Q: What surface does this minibinder cover on its target, the Leptospira protein containing an Activator of Hsp90 ATPase homologue 1/2-like C-terminal domain?

The target sequence is: MNTANQMNHHLSLSLTKTIRSNQERIWEILTTPKYIKEYLYGSEAISEWKEGSSLVFKGVWEGTPYNEKGNILSFQPPHTFKYSYFSAFFGLPDRPENYSIIENKLTFADGLVTIHLTQTGFTTEERRDHSIESWNQCLDIIKGIAEKLD

The 78-residue binder starts as: MEPFKLSEEELKAIAKKVREEIKKNPEKANLAQAFKLAKEISPEFAKEFSKHAGPGMEPPEFNRPLFKFLRFVFNPDQ

Folding the sequences together gives this model.
């Protein structure tokens, strides 16, 4: 077994979620810190919310603070939100090649918004598979938020 | 969900060795270095560590053993 972690950019996930809503509503949920805190496990998102700005996820878990970071790579309301992401939990140095890339794209047809979520860059297949489960939980929470607002 | 395969006592033992290294090399007093040292000390730690995506991107219960380890390294009297 290889115990030396490296970022594998060939590893990816791709998920979709369809919600009866509109693009502006789902965009608001995806990009507003109070909703991000709900769907990203209590994380406070801090950013200037424009292409090129930093994006920081902060929190405290059982008394231990965490601070995870990246940059917004694309920000095109109401349809594209793409960012880079790095965590010490990757077990890798903080270098550009060790960042993961997350992208949300929204499409709308027939009263339904579809969230197309991709992430590329994982240290292992097991980490990628774990992230599929975590993102599905996030997408379910987003749907629940949207339903409460409508 | 798979249980984290290292016991609390095993995590404490690894953390003690990490603390000793940090005493010798205080510049290593950070999360990334603590994880790196723990992986070098314990292949079992390295295997379990590779399953984690980070606290902002996964449910807190998945991260609990790693946060316990960090507490044992940086706040051992807690």
């Amino acid at each position: 077994m290889n115990t030396a972690n490296q970022m594998n950019h060939h590893l990816s996930l791709s998920l979709t979620k369809t919600i009866r809503s509109n693009q502006e509503r789902i965009w608001e949920i995806l990009t507003t810190p109070k909703y991000i805190k709900e769907y990203l496990y209590g994380s406070e998102a801090i950013s200037e919310w424009k292409e090129g700005s930093s994006l920081v996820f902060k929190g405290v878990w059982e008394g231990t603070p965490y601070n995870e970071k990246g940059n917004i790579l694309s920000f095109q309301p109401p349809h594209t939100f793409k960012y880079s992401y790095f965590s010490a939990f990757f077990g890798l140095p903080d270098r550009p090649e060790n960042y993961s890339i997350i992208e949300n794209k929204l499409t709308f047809a027939d009263g339904l918004v579809t969230i197309h979520l991709t992430q590329t860059g994982f240290t292992t297949e097991e980490r990628r598979d774990h992230s599929i489960e975590s993102w599905n939980q996030c997408l379910d929470i987003i749907k629940g938020i949207a339903e409460k607002l409508d | 969900m798979e249980p984290f395969k290292l016991s609390e006592e095993e995590l404490k033992a690894i953390a003690k060795k990490v603390r000793e290294e940090i005493k010798k090399n205080p510049e290593k007093a950070n999360l990334a270095q603590a994880f790196k040292l723990a992986k070098e000390i314990s292949p079992e730690f390295a295997k379990e560590f590779s399953k984690h995506a980070g606290p902002g991107m996964e449910p807190p219960e998945f991260n609990r053993p790693l946060f316990k380890f960090l507490r044992f390294v940086f706040n051992p009297d807690q």

A: It covers a patch of helices, strands and loops, rich in aromatic side chains with charged ones among them. All structures and binding outcomes here come from computation, not measurement. Each candidate is built on and compared with the best design so far, called the reference.

Q: What happens with the binder swaps Glu58 to Ala and Arg64 to Tyr?

A: Glu58, in the binder's loop, hydrogen-bonds to target His130, and Arg64, in helix 4, forms a salt bridge with target Glu62. The pair is predicted to be damaging. No reliable pose emerges; losing those polar links may be the cause, but neither swap can be singled out.

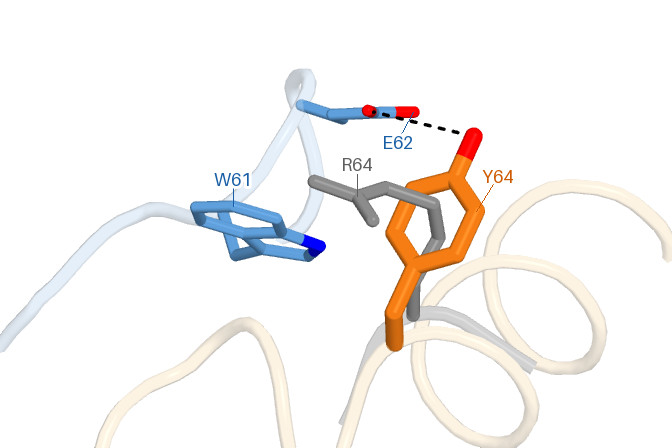
Binder Arg64 to Tyr beside target Trp61 and Glu62, with the old side chain gray, the new one orange and target residues blue. Each close-up shows one of several predicted models, with close polar atoms joined by dashes; only those that persist from model to model count as bonds in the text.

Q: And Phe35 to Trp with Lys51 to Gln?

A: Phe35, in helix 2, rests on target Ala88 and Phe89, while Lys51, in helix 3, grazes target Arg127 and His130. This candidate is also predicted to be damaging. Its placement is uncertain, though tryptophan may be too bulky here.

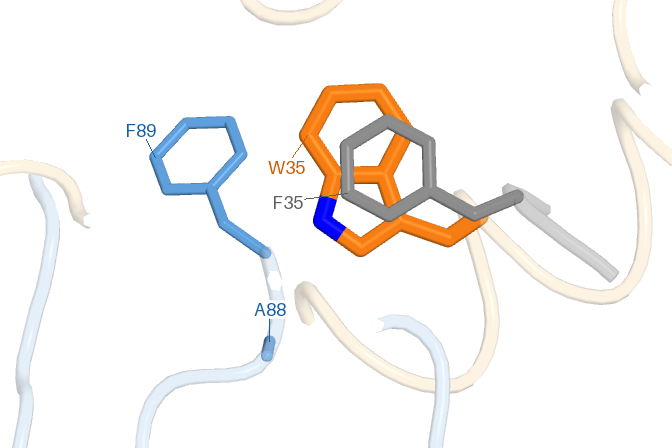
Binder Phe35 to Trp, with target Ala88 and Phe89.

Q: What about Gly54 to His?

A: This loop glycine only brushes target Glu68, Tyr85, Ser87 and Phe89. The swap is predicted to be strongly advantageous and enters the reference. His54 hydrogen-bonds to target Arg127 and lies against His130, probably because its polar ring offers reach that glycine lacks. Contacts shift elsewhere too: binder Leu31, Ala32 and Pro55 gain packing on target Tyr66, Ala88 and Phe90, respectively, while some other links to target Arg127 and His130 go.

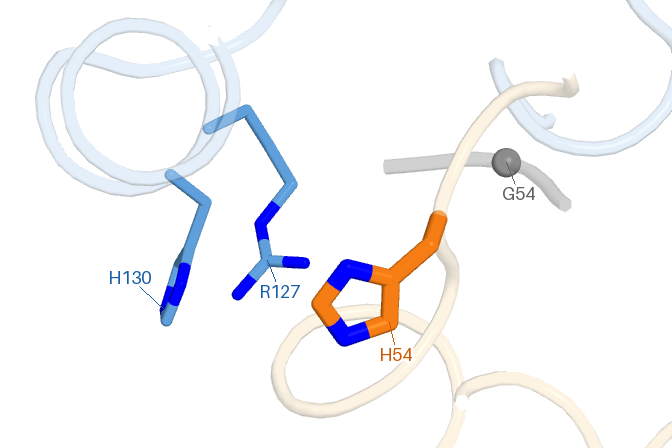
Binder Gly54 to His near target Arg127 and His130, with the old binder laid onto the new pose.

Q: How do Pro55 to Asn and Gly56 to Lys fare?

A: In the same loop, Pro55 touches target Phe90, and the Gly56 backbone hydrogen-bonds to target Glu68 and Tyr85. Together the swaps are predicted to be severely damaging. Asn55 meets target Tyr85, and Lys56 hydrogen-bonds to target Ser43 and lies along Tyr66 and Glu68, but binder Met57 loses its backbone bond to target Tyr85. Rigid proline and pliable glycine may set a loop shape worth more than the new contacts.

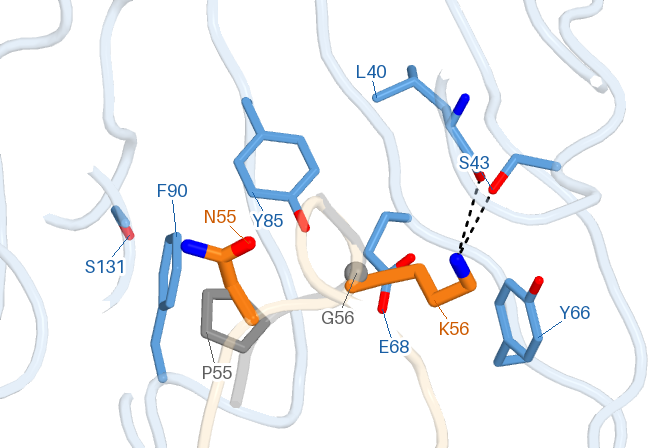
Binder Pro55 to Asn and Gly56 to Lys, with target residues including Ser43, Tyr66, Glu68, Tyr85 and Phe90.

Q: What of Lys51 to Glu with Asn63 to Met?

A: Lys51 now makes a backbone hydrogen bond with target Arg127, and Asn63, in helix 4, sits against target Phe89. The combination is predicted to be very damaging. Without a trustworthy pose, the charge reversal and the longer side chain beside target Phe89 both remain possible causes.

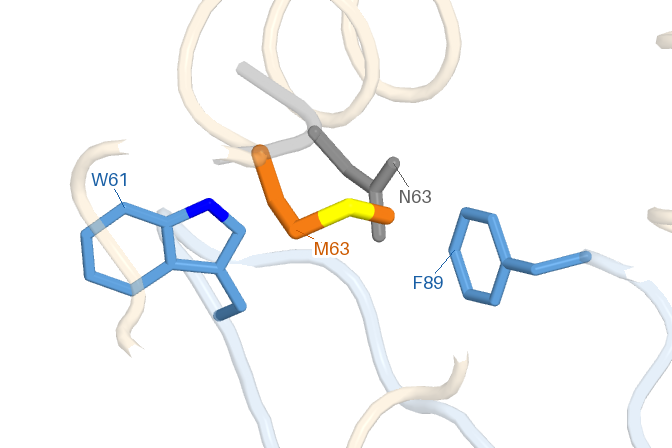
Binder Asn63 to Met, with target Trp61 and Phe89.

Q: And Ser50 to Glu?

A: Ser50, in helix 3, just reaches target Ala4. The swap is predicted to be tolerated, with no real change, so the reference stays. Glu50 skims target Arg127, and binder Ala53 loses its backbone bond to that arginine. This side chain seems to contribute little either way.

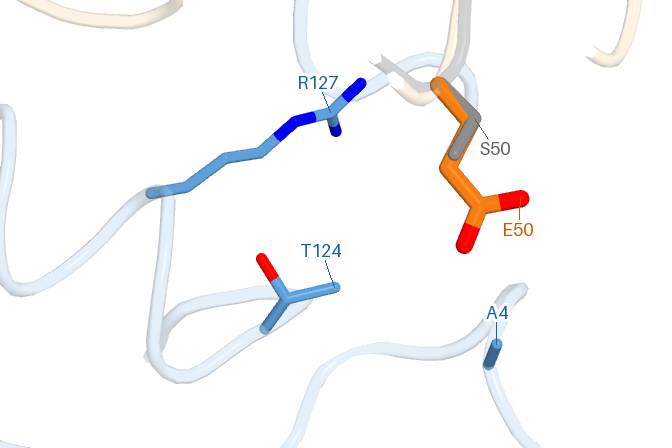
Binder Ser50 to Glu, with target Ala4, Thr124 and Arg127.

Q: What does Phe67 to Ala do?

A: Phe67, in helix 4, nestles among target Trp61, Thr64, Tyr66 and Phe89. Trimming it is predicted to be highly damaging. No dependable pose results, but a methyl group presumably cannot fill this aromatic cluster.

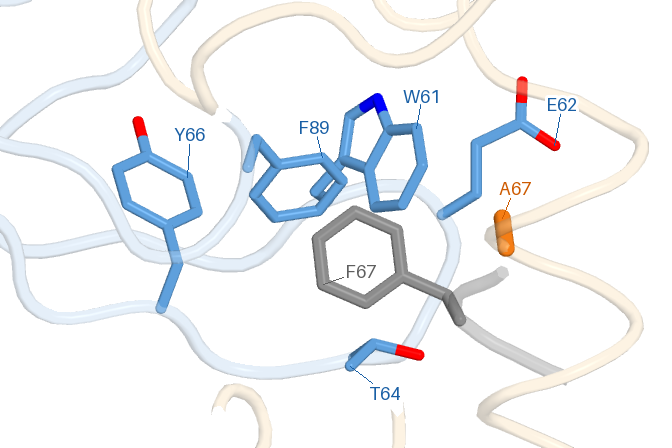
Binder Phe67 to Ala, with target Trp61, Glu62, Thr64, Tyr66 and Phe89.

Q: How about Met57 to Gly with Glu61 to Gln?

A: From the loop, Met57 contacts target Leu40, Tyr85 and Trp135, with a backbone bond to Tyr85. Glu61, in helix 4, leans on target Trp61. The pair is predicted to be strongly damaging, and the binder's position is unresolved. Glycine might loosen the loop, although its effect cannot be separated from the other swap's.

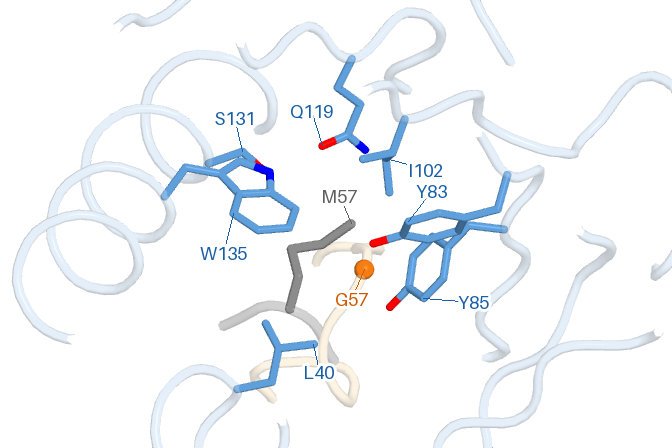
Binder Met57 to Gly, laid onto the earlier pose, with target residues including Leu40, Tyr85 and Trp135.

Q: And Pro59 to Tyr?

A: Pro59 lies just before helix 4, against target Tyr41. Tyrosine here is predicted to be severely damaging. The new contacts cannot be established; perhaps the loop needs proline's compactness or its constrained backbone.

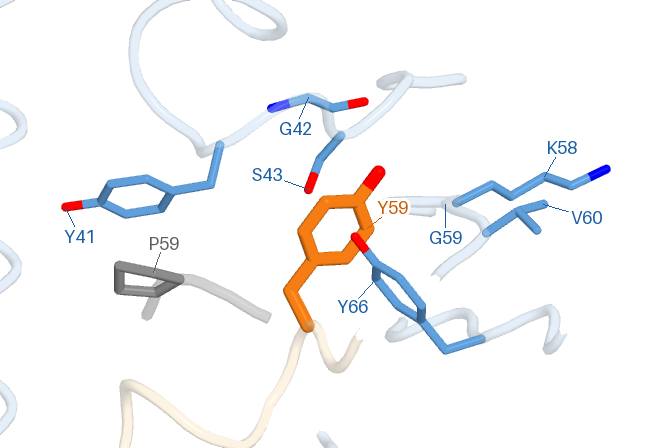
Binder Pro59 to Tyr, laid onto the earlier pose, with target residues including Tyr41, Ser43 and Tyr66.

Q: What happens with Phe35 to Leu?

A: The ring still spans target Ala88 and Phe89. The swap is predicted to be very damaging. Leu35 keeps only the Phe89 contact, and other links vanish, including binder Ala32 with target Ala88 and the binder Gly56 backbone with target Tyr85. Shape therefore seems to matter here as well as hydrophobicity.

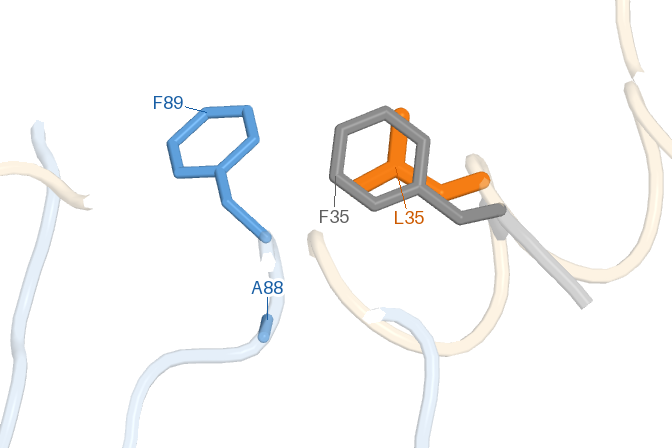
Binder Phe35 to Leu, with target Ala88 and Phe89.

Q: What about Phe67 to Glu?

A: This replaces the ring among target Trp61, Thr64, Tyr66 and Phe89, and is predicted to be highly damaging. Glu67 retains only Trp61 as a partner. Despite some new contacts elsewhere, binder Gly56 and Met57 lose their backbone bonds to target Tyr85. A carboxylate is costly to strip of water and probably suits this largely nonpolar site poorly.

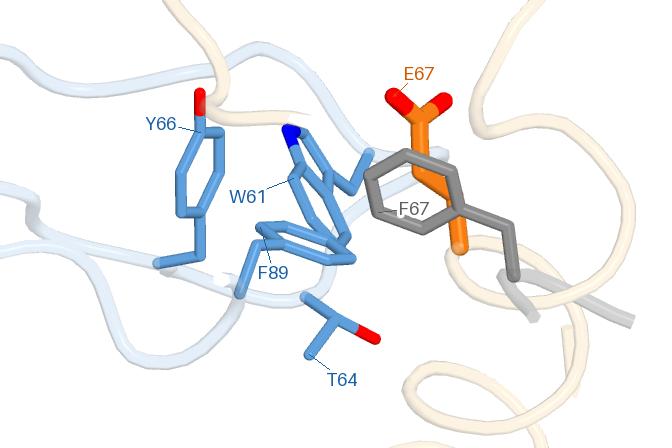
Binder Phe67 to Glu, with target Trp61, Thr64, Tyr66 and Phe89.

Q: And Lys36 to Val?

A: Lys36, in helix 2, has no consistent partner on the target. Valine is predicted to be strongly advantageous and joins His54 in the reference. It packs against target Leu92 and Pro93, while binder Ala32 gains target Phe86 and binder Phe49 gains target Phe90. A short, branched hydrocarbon likely fits this nonpolar target loop better than a long, charged chain.

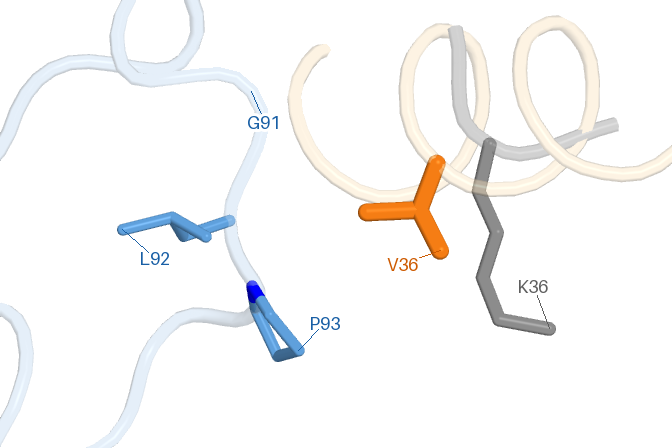
Binder Lys36 to Val, with target Gly91, Leu92 and Pro93.

Q: How does Leu66 to Tyr fare?

A: Leu66, in helix 4, touches target Phe89. This candidate is predicted to be damaging. Tyr66 keeps that contact and hydrogen bonds appear elsewhere, but binder Phe49 comes off target Phe90. The larger ring may disturb neighboring packing.

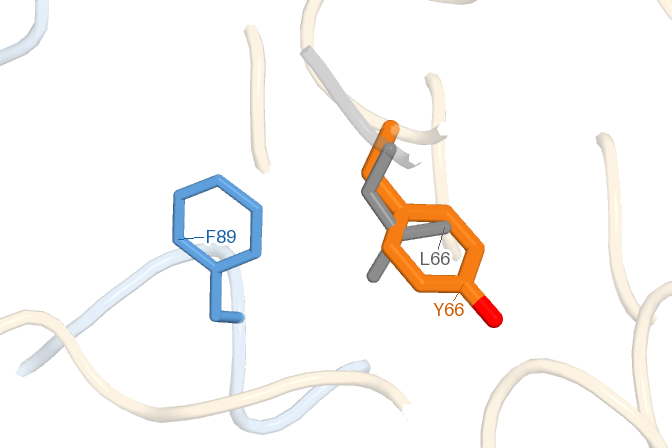
Binder Leu66 to Tyr, with target Phe89.

Q: What of Leu31 to Gln with Phe62 to Lys?

A: Leu31, in helix 2, rests on target Tyr66, and Phe62, in helix 4, hardly meets target Ser134. The pair is predicted to be advantageous, and both swaps pass into the reference. Gln31 hydrogen-bonds to the backbone of target Pro65, while Lys62 makes no lasting contact. Binder Met57 and Glu58 lose packing on target Tyr83 and His130, respectively. The new bond may help, as may replacing a little-used hydrophobic ring, but the credit cannot be divided.

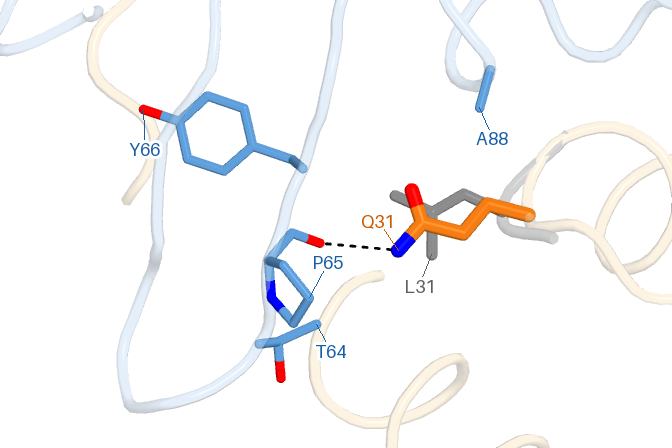
Binder Leu31 to Gln, with target Thr64, Pro65, Tyr66 and Ala88.

Q: And Met57 to Ala with Leu66 to Val?

A: Met57 lies against target Leu40, Tyr85 and Trp135, and Leu66 against target Phe89. Shrinking both is predicted to be tolerated, leaving the reference as it is. Ala57 keeps only target Trp135, Val66 still reaches target Phe89, and binder Phe49 gains a backbone bond with target Arg127. Methionine's bulk appears dispensable here, so the earlier glycine candidate may have suffered from flexibility or from its accompanying swap.

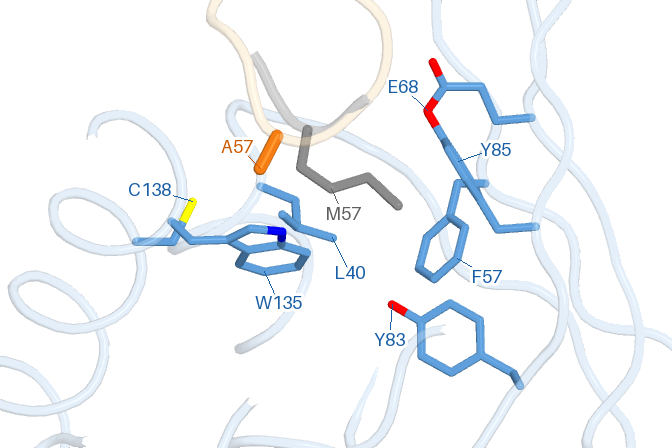
Binder Met57 to Ala, with target residues including Leu40, Tyr85 and Trp135.

Q: What does Glu58 to His do?

A: Glu58 now touches and hydrogen-bonds to target Ser134. Histidine is predicted to be tolerated, about level with the reference, and is not carried forward. It makes the same contacts, suggesting that either polar side chain can serve.

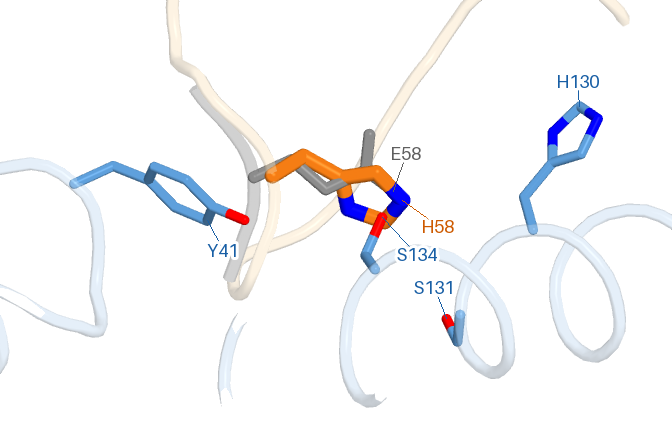
Binder Glu58 to His, with target Tyr41, His130, Ser131 and Ser134.

Q: How about Ala53 to Leu with Leu70 to Phe?

A: Ala53, in the loop, sits on target Phe89 and has a backbone bond with target Arg127. Leu70, in helix 4, grazes target Thr64. The pair is predicted to be severely damaging. Leu53 trades its contacts for target His130, Phe70 reaches target Phe89, and binder Pro55 leaves target Phe90. Added bulk at either position may displace the loop.

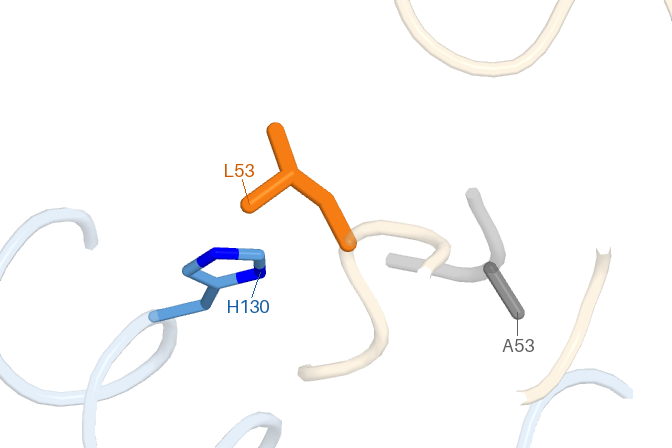
Binder Ala53 to Leu near target His130, with the old binder laid onto the new pose.

Q: Which candidate ranks best overall?

A: The one combining Gly54 to His, Lys36 to Val, Leu31 to Gln and Phe62 to Lys, a set predicted to be strongly advantageous over the start.

Its sequence is: MEPFKLSEEELKAIAKKVREEIKKNPEKANQAQAFVLAKEISPEFAKEFSKHAHPGMEPPEKNRPLFKFLRFVFNPDQ

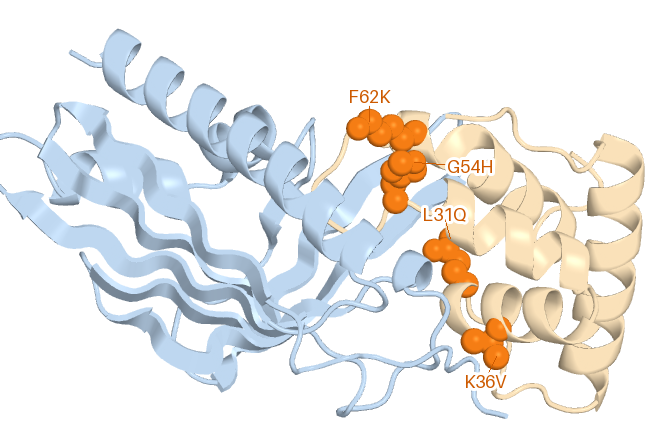
The whole final complex, with the target pale blue, the binder pale orange and side chains that differ from the start as orange spheres.

Q: What does this target want from a binder?

A: The predictions favor close packing around target Phe89, which binder Phe35, Phe49, Ala53, Pro55, Asn63, Leu66 and Phe67 surround in a confidently modelled interface. Single swaps support phenylalanine at binder positions 35 and 67, valine at 36 facing target Leu92 and Pro93, and proline at 59 against target Tyr41. Histidine is favored over glycine at 54, although its initial contacts are not evident in the final model. Paired swaps suggest, less directly, keeping binder Pro55 and Gly56 and using Gln31 with Lys62.

There is latitude for glutamate at binder position 50, histidine at 58, and alanine at 57 together with valine at 66. The predictions disfavor alanine or glutamate at 67, leucine at 35, tyrosine at 59 or 66, and enlarging 53 and 70 together.